# Nanobody substitutions against a Myxococcia methylmalonyl-CoA epimerase

The nanobody covered a surface of methylmalonyl-CoA epimerase from Myxococcia formed by a helix, the loop after it and neighboring strands, where hydrophobic side chains lay among charged ones. All structures and binding effects described here were computed and would need experimental confirmation.

Target sequence (possibly a single domain): MTVRAKGLDHVAIVVRDLEESIPLWRDALGLELTHVEEVPEQAVKTAIFGHGMGRVELICPTTQDSGVAKFLTSRGEGLHHVCIEVEDIESAMDSLRKAGAPLIDKEPRPGAGGARVAFVHPKGMRGVLTELRQGPPDPATPVSGGGRRRP

Starting nanobody: QVQLVESGGGLVQAGGSLTLSCVASGRNIRTKEIGWFRQAPGKEREFVAAIIWLVKLTNYADSVKGRFTISRDDAKNTVYLQMNSLKPEETAVYYCAAGKPSGRPSNLENYDYWGQGTQVTVSS

Modelled complex:
Amino acid sequence: MTVRAKGLDHVAIVVRDLEESIPLWRDALGLELTHVEEVPEQAVKTAIFGHGMGRVELICPTTQDSGVAKFLTSRGEGLHHVCIEVEDIESAMDSLRKAGAPLIDKEPRPGAGGARVAFVHPKGMRGVLTELRQGPPDPATPVSGGGRRRP
Amino acid sequence: QVQLVESGGGLVQAGGSLTLSCVASGRNIRTKEIGWFRQAPGKEREFVAAIIWLVKLTNYADSVKGRFTISRDDAKNTVYLQMNSLKPEETAVYYCAAGKPSGRPSNLENYDYWGQGTQVTVSS
Repeated sequence: MTVRAKGLDHVAIVVRDLEESIPLWRDALGLELTHVEEVPEQAVKTAIFGHGMGRVELICPTTQDSGVAKFLTSRGEGLHHVCIEVEDIESAMDSLRKAGAPLIDKEPRPGAGGARVAFVHPKGMRGVLTELRQGPPDPATPVSGGGRRRP
Repeated sequence: QVQLVESGGGLVQAGGSLTLSCVASGRNIRTKEIGWFRQAPGKEREFVAAIIWLVKLTNYADSVKGRFTISRDDAKNTVYLQMNSLKPEETAVYYCAAGKPSGRPSNLENYDYWGQGTQVTVSS
């Protein structure tokens, strides 16, 4: 069985301070801020720009000991991960295990917006920290009117 | 699903100070932008200040910058508007509003929930 990703959900950028960073993306680049949330399971506050897939996410650590905080300390601000939306996160994780990709998370955990998420170790993705995301069901998902929402 | 209750209005002398409170309750209030607006008799409702709760990003109307401060208290689910150096033309009903964060916090259409308002009267 071939597991199918739905596509790139977002890229995430770690920042030191959302208050200072949001104006750059919103005002200088004109991206639409659509969501802010604290995600305790990832120890971050997040700001999301755009709708649907292909979004920009800013993440700011809420603790000093998390992986995001350690990234910020060692690498500074910058591109942190890519997130791939998948139809079935358990099936995607199993497929990656069979392909020999090490998972950081053994099971899905809560993410922003009611999604379920799991991280793949960069070693498994040629150096790219990859988040798998399965969003909550959308009862209004347009099947007949659905176009591609692609980069 | 969001309820907003303003308080703290009243009569104050020109040059005086007043603090308004907006108690917010409901689902996901911390993901909201909370704004203060005011409407004087015979005038349109105008933007005063806003805060995106979770990230404390603030915006002010030019007419109030340096005199008014918006803030929040997470424990009390309350947004405050501290108004200093009040002028008689700032006599109005002050409204608290909540909506999704946006690029234009002064745009009334971005706010889905409104309180009932609290009267501020600044005497000469």

Numbering runs sequentially along each chain, without an antibody scheme. Initially, the binder's CDR2 met the target's helix (L18, E19, I22) and strands (V36, E37, E38, K45), while CDR3 met R26, L33 and V36. Every substitution was made in the binder and compared with the reference, the best design up to that step.

## Step 1. K56R

K56 in CDR2 only grazed the target's E19. Predicted binding held with K56R, and the reference was unchanged. Arginine formed a salt bridge with E19, and the binder's L57 gained contact with the target's R26. The charge pair may have been too exposed to water to add much.

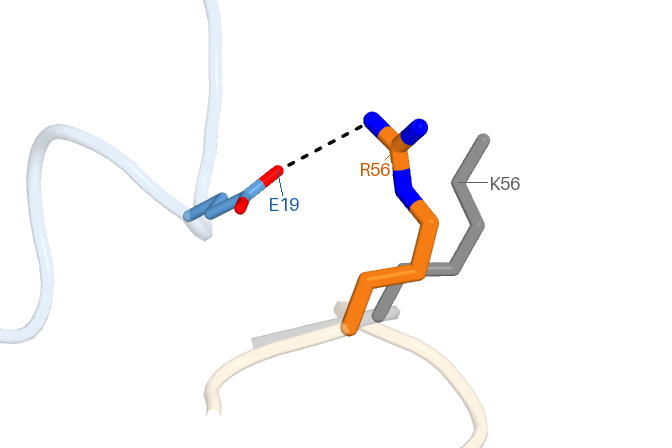
K56R beside E19, with the old side chain gray, the new one orange and target residues blue. Here and below, any dashes link polar atoms that lie close in one sampled model; some don't hold up in repeat predictions, and the text doesn't count them.

## Step 2. I52V and L54I

In CDR2, I52 rested on the target's V36, and L54 lay across V36, E37, E38 and K45. The pair was a predicted loss for binding and was discarded. No reliable binding pose emerged. Both replacements were hydrophobic, suggesting that length or branching mattered at one or both positions.

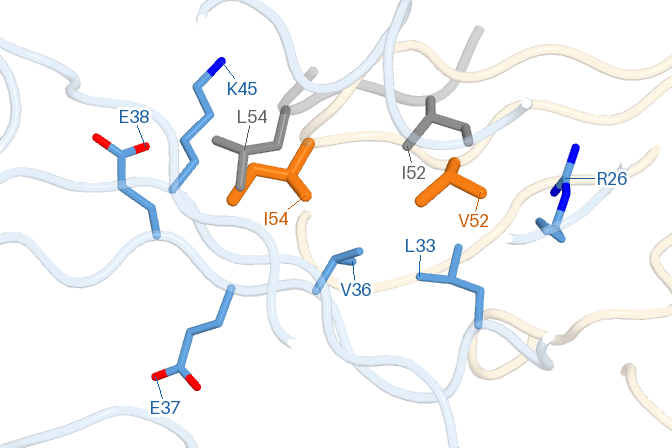
I52V and L54I with target residues including V36, E37, E38 and K45.

## Step 3. R30L

R30 in CDR1 had no consistent contact with the target. If tested, R30L would be expected to fall behind the reference, so it was not kept. The variant could not be placed with confidence, a result the contacts did not explain.

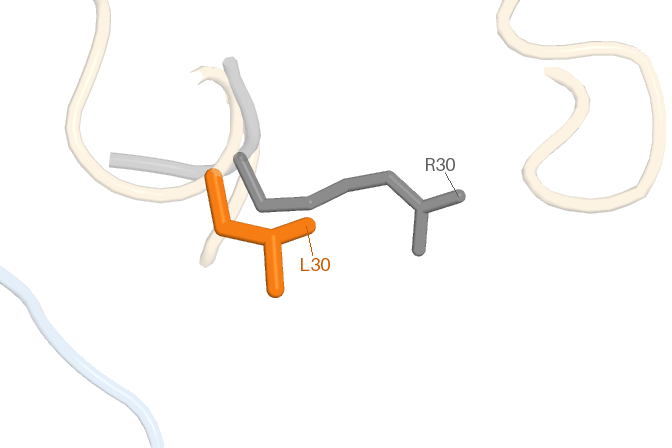
R30L overlaid on the earlier design's pose, with no target residue close enough to draw.

## Step 4. T31S and P101V

T31 in CDR1 brushed the target's V36, and P101 in CDR3 lay against L33 and V36. Together, the substitutions raised predicted affinity greatly, and this design became the reference.

S31 hydrogen-bonded to the backbone of V36, while V101 packed against L33 and T34. In CDR2, V55 gained contact with the target's I22, and K56 packed against E19 and formed a salt bridge with it. The smaller serine may have approached the strand more easily, and valine may have freed CDR3 from proline's constraint, but neither was examined alone.

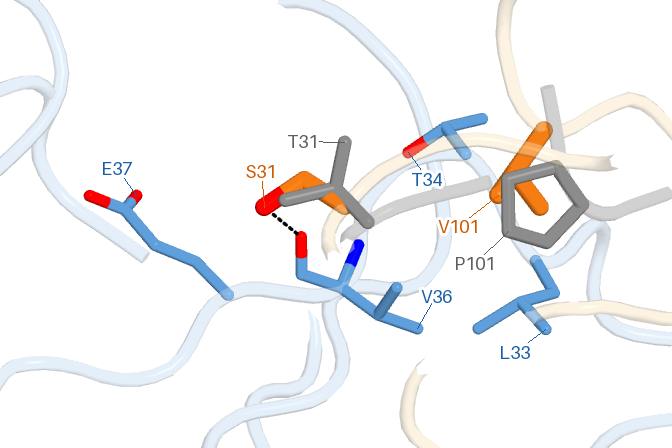
T31S and P101V with the target's L33, T34, V36 and E37.

## Step 5. L54P and V55I

L54 covered the target's strands, and V55 sat against L18 and I22 of the helix. Predicted binding worsened sharply with the pair, which was dropped. No dependable pose remained. Proline could have distorted CDR2, or isoleucine could have crowded the helix.

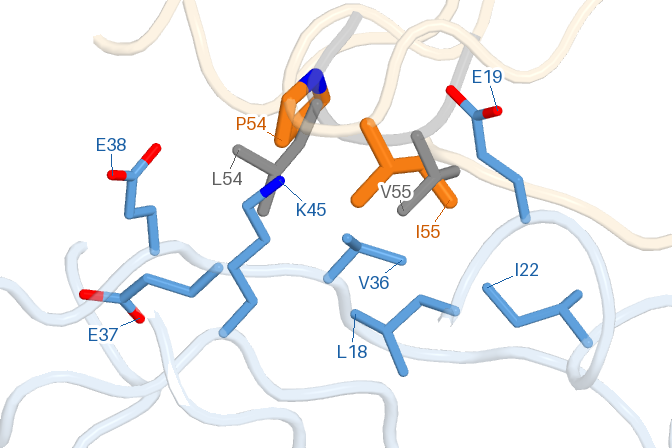
L54P and V55I with target residues including L18, I22, V36 and K45.

## Step 6. S31P and L54F

S31 bonded to the target's V36 backbone, and L54 packed on V36 through E38 and on K45. The combination amounted to a large predicted loss and was set aside. Its placement was uncertain. Proline cannot donate a hydrogen bond, and phenylalanine may have been too bulky; either could have been responsible.

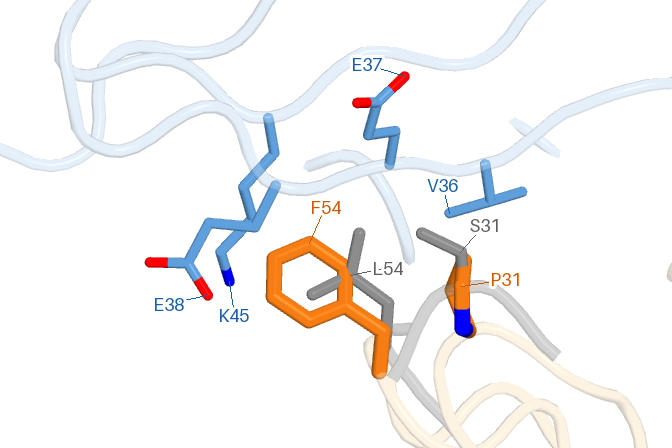
S31P and L54F with the target's V36, E37, E38 and K45.

## Step 7. L54K and L57S

L54 lay on the target's strands, and L57, also in CDR2, on I22. In a test, this variant would be expected to trail the reference by far, and it was not retained. No convincing pose was found. Although lysine might have paired with the target's E37 or E38, losing hydrophobic packing at one or both sites probably mattered more.

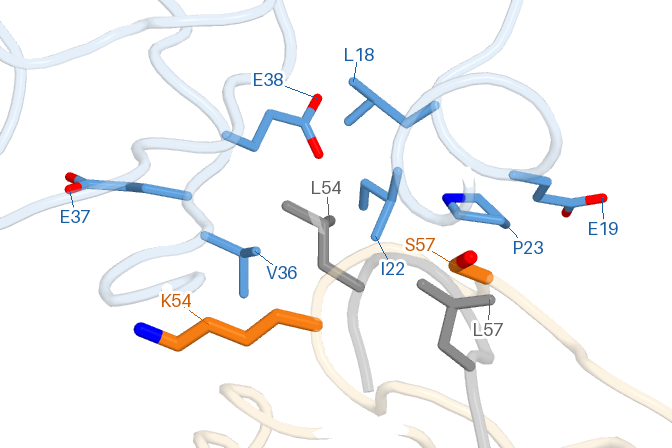
L54K and L57S with target residues including I22, P23, V36 and E38.

## Step 8. L54Q

Here only L54, which contacted the target's V36, E37, E38 and K45, was replaced. Predicted affinity was greatly lowered, and the reference stood. The complex lacked a reliable pose. Glutamine is near leucine in size but polar, so this site apparently needed a nonpolar side chain despite the surrounding charges.

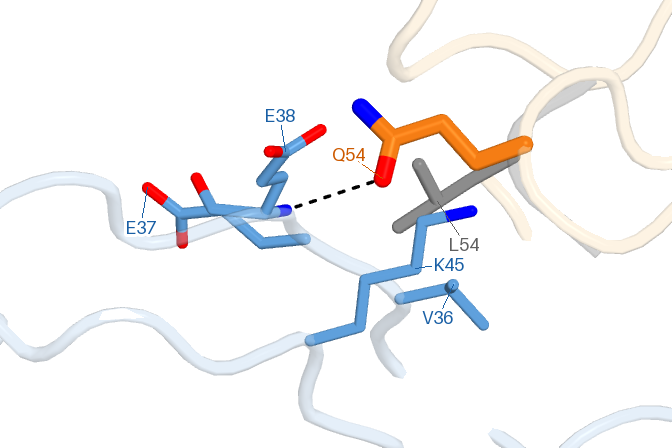
L54Q with the target's V36, E37, E38 and K45.

## Step 9. S31V and I52L

Both original residues met the target's V36, S31 by a hydrogen bond and I52 by packing. Modelled binding worsened greatly, and the pair was discarded. No pose could be assigned confidently. Valine lacks serine's hydroxyl and leucine branches differently from isoleucine, so either may have disturbed the fit around V36.

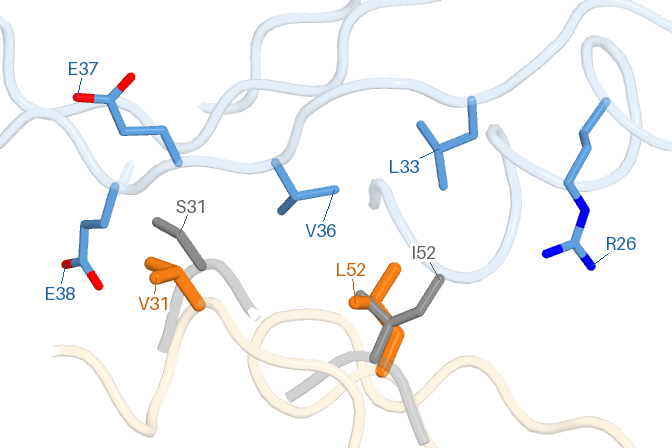
S31V and I52L with target residues including L33, V36 and E37.

## Step 10. S31T and V55S

S31 engaged the target's V36 backbone, while V55 touched L18 and I22. The pair represented a heavy predicted loss and was not carried forward. The binding pose became uncertain. Threonine had been compatible with a pose in the starting design, which cast suspicion on polar serine facing the hydrophobic helix, although the effects were not separated.

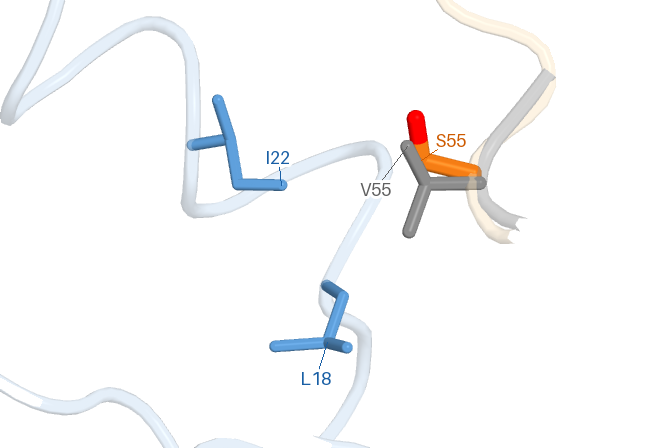
V55S overlaid on the earlier design's pose, with the target's L18 and I22.

## Step 11. L54V

L54 spanned the target's V36, E37, E38 and K45. If tested, L54V would be expected to finish far behind the reference, so leucine stayed. Valine still packed on V36 and K45 and made a backbone hydrogen bond to K45, but no longer reached E37 or E38. The binder's K56 also lost its contacts with E19. Hydrophobicity alone therefore seemed insufficient without leucine's shape.

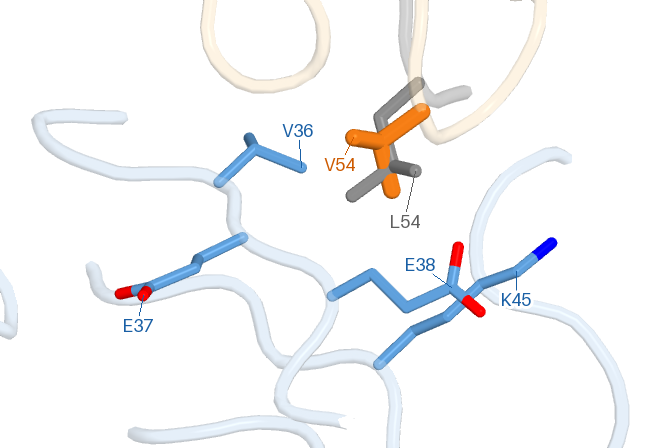
L54V with the target's V36, E37, E38 and K45.

## Step 12. S31L and I52F

S31 and I52 both contacted the target's V36. Enlarging them lowered computed affinity steeply, and the variant was dropped. No trustworthy pose resulted, possibly because of crowding near V36 or the loss of serine's hydrogen bond.

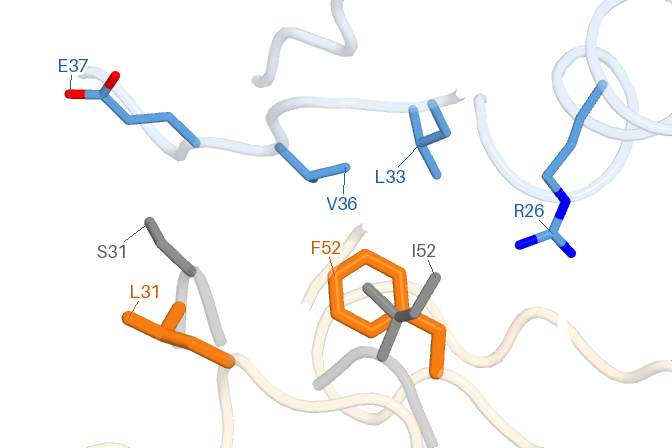
S31L and I52F with the target's R26, L33, V36 and E37.

## Step 13. V101N and S102I

In CDR3, V101 packed against the target's L33 and T34, while S102 only skimmed L33. Predicted binding worsened, and the reference remained. N101 made no stable contact, whereas I102 packed on L33 and V36. Hydrophobic contact from position 102 apparently did not replace that from 101, though the two changes were not isolated.

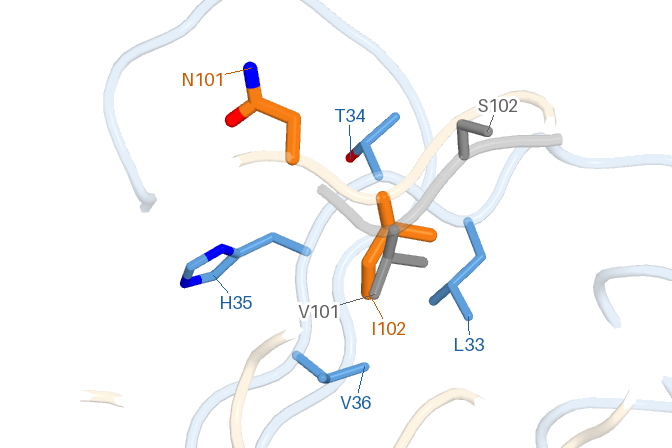
V101N and S102I with the target's L33, T34, H35 and V36.

## Step 14. V55N

V55 nestled against the target's L18 and I22. V55N was a major predicted loss for binding and was not adopted. The nanobody had no well-defined pose. A polar amide was probably ill suited to this hydrophobic patch, consistent with the serine variant in step 10.

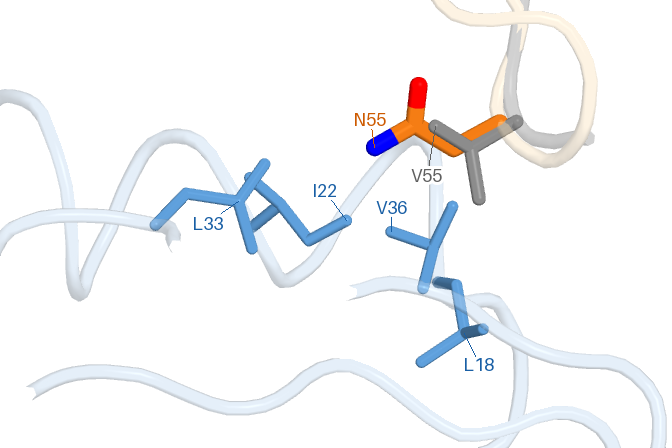
V55N overlaid on the earlier design's pose, with the target's L18, I22, L33 and V36.

## Step 15. L54V and K56D

L54 covered the target's strands, and K56 formed a salt bridge with E19. On testing, the pair would be expected to fall well short of the reference, and it was set aside.

V54 retained leucine's partners this time and added a backbone hydrogen bond to K45. D56 placed negative charge near the target's E19, and the binder's R72 placed positive charge near K45. Repulsion may have contributed, but L54V alone had already caused a large predicted loss.

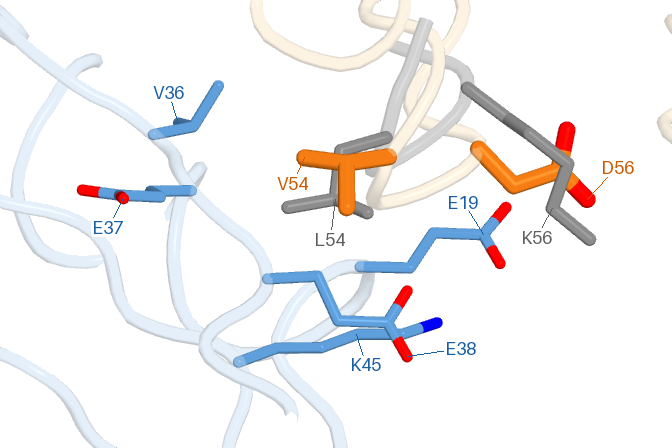
L54V and K56D with the target's E19, V36, E37, E38 and K45.

## Step 16. G103N

G103 in CDR3 made only glancing contact with the target's E32 and L33. G103N raised predicted affinity and became the reference.

Asparagine packed against R26 and E32 and hydrogen-bonded to the backbones of L31 and L33. Its amide, able to both donate and accept hydrogen bonds, probably suited the loop's exposed backbone. The binder's K56 lost its packing and salt bridge with E19, suggesting that these were dispensable.

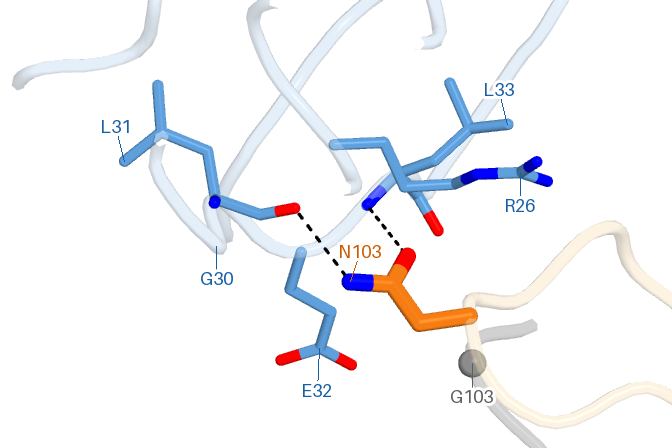
G103N with the target's R26, G30, L31, E32 and L33.

## Step 17. S102N

S102 lightly touched the target's R26 and L33. Predicted binding held with S102N, so serine was kept. Asparagine touched the same residues just as lightly, while the binder's S31 gained packing on the target's V36. Position 102 appeared peripheral enough to accept either polar residue.

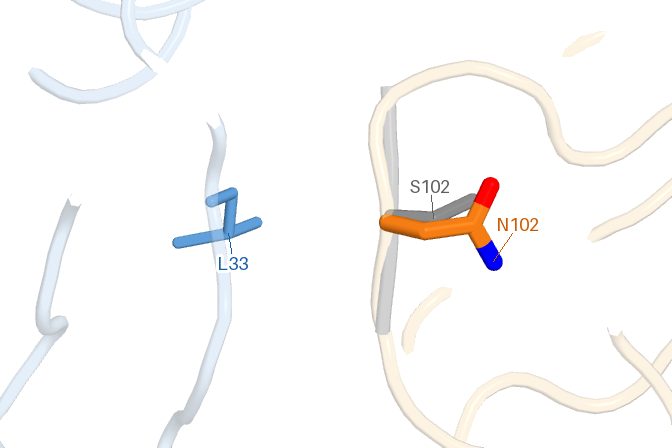
S102N beside the target's L33.

## What the predictions favored

The best design came from step 16 and carried T31S, P101V and G103N. Its predicted binding was far better than that of the start, with moderate confidence in the modelled interface.

Final nanobody: QVQLVESGGGLVQAGGSLTLSCVASGRNIRSKEIGWFRQAPGKEREFVAAIIWLVKLTNYADSVKGRFTISRDDAKNTVYLQMNSLKPEETAVYYCAAGKVSNRPSNLENYDYWGQGTQVTVSS

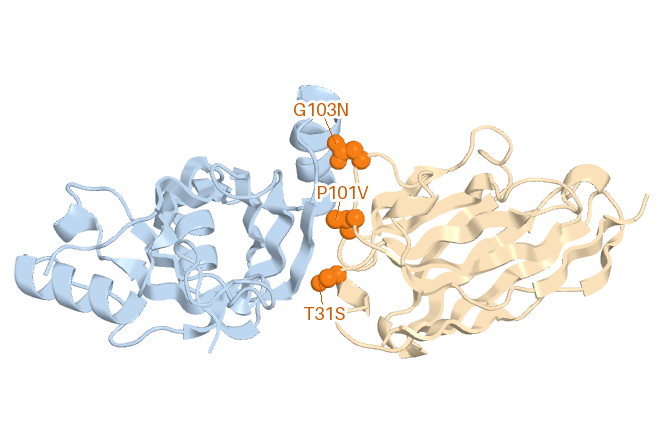
The final complex, with the target pale blue, the binder pale orange and side chains differing from the start as orange spheres.

The predictions favored aliphatic CDR2 side chains of particular shapes: L54 across the target's V36, E37, E38 and K45, and V55 against L18 and I22. I52 on V36 and L57 on I22 and P23 completed this surface, although neither was varied alone. The favored design also had hydrophobic V101 along the target's L33 through V36, and polar residues where target backbone was accessible: S31 at V36 and N103 at L31 and L33.

The predictions argued against polar residues at binder positions 54 and 55, shortening L54, and replacing R30 with leucine. Less conclusively, they disfavored larger side chains at 31 and 52, a polar residue at 101, and negative charge facing the target's E19. A salt bridge to E19 brought no evident predicted benefit, whereas hydrogen bonds to the target's backbone accompanied both gains.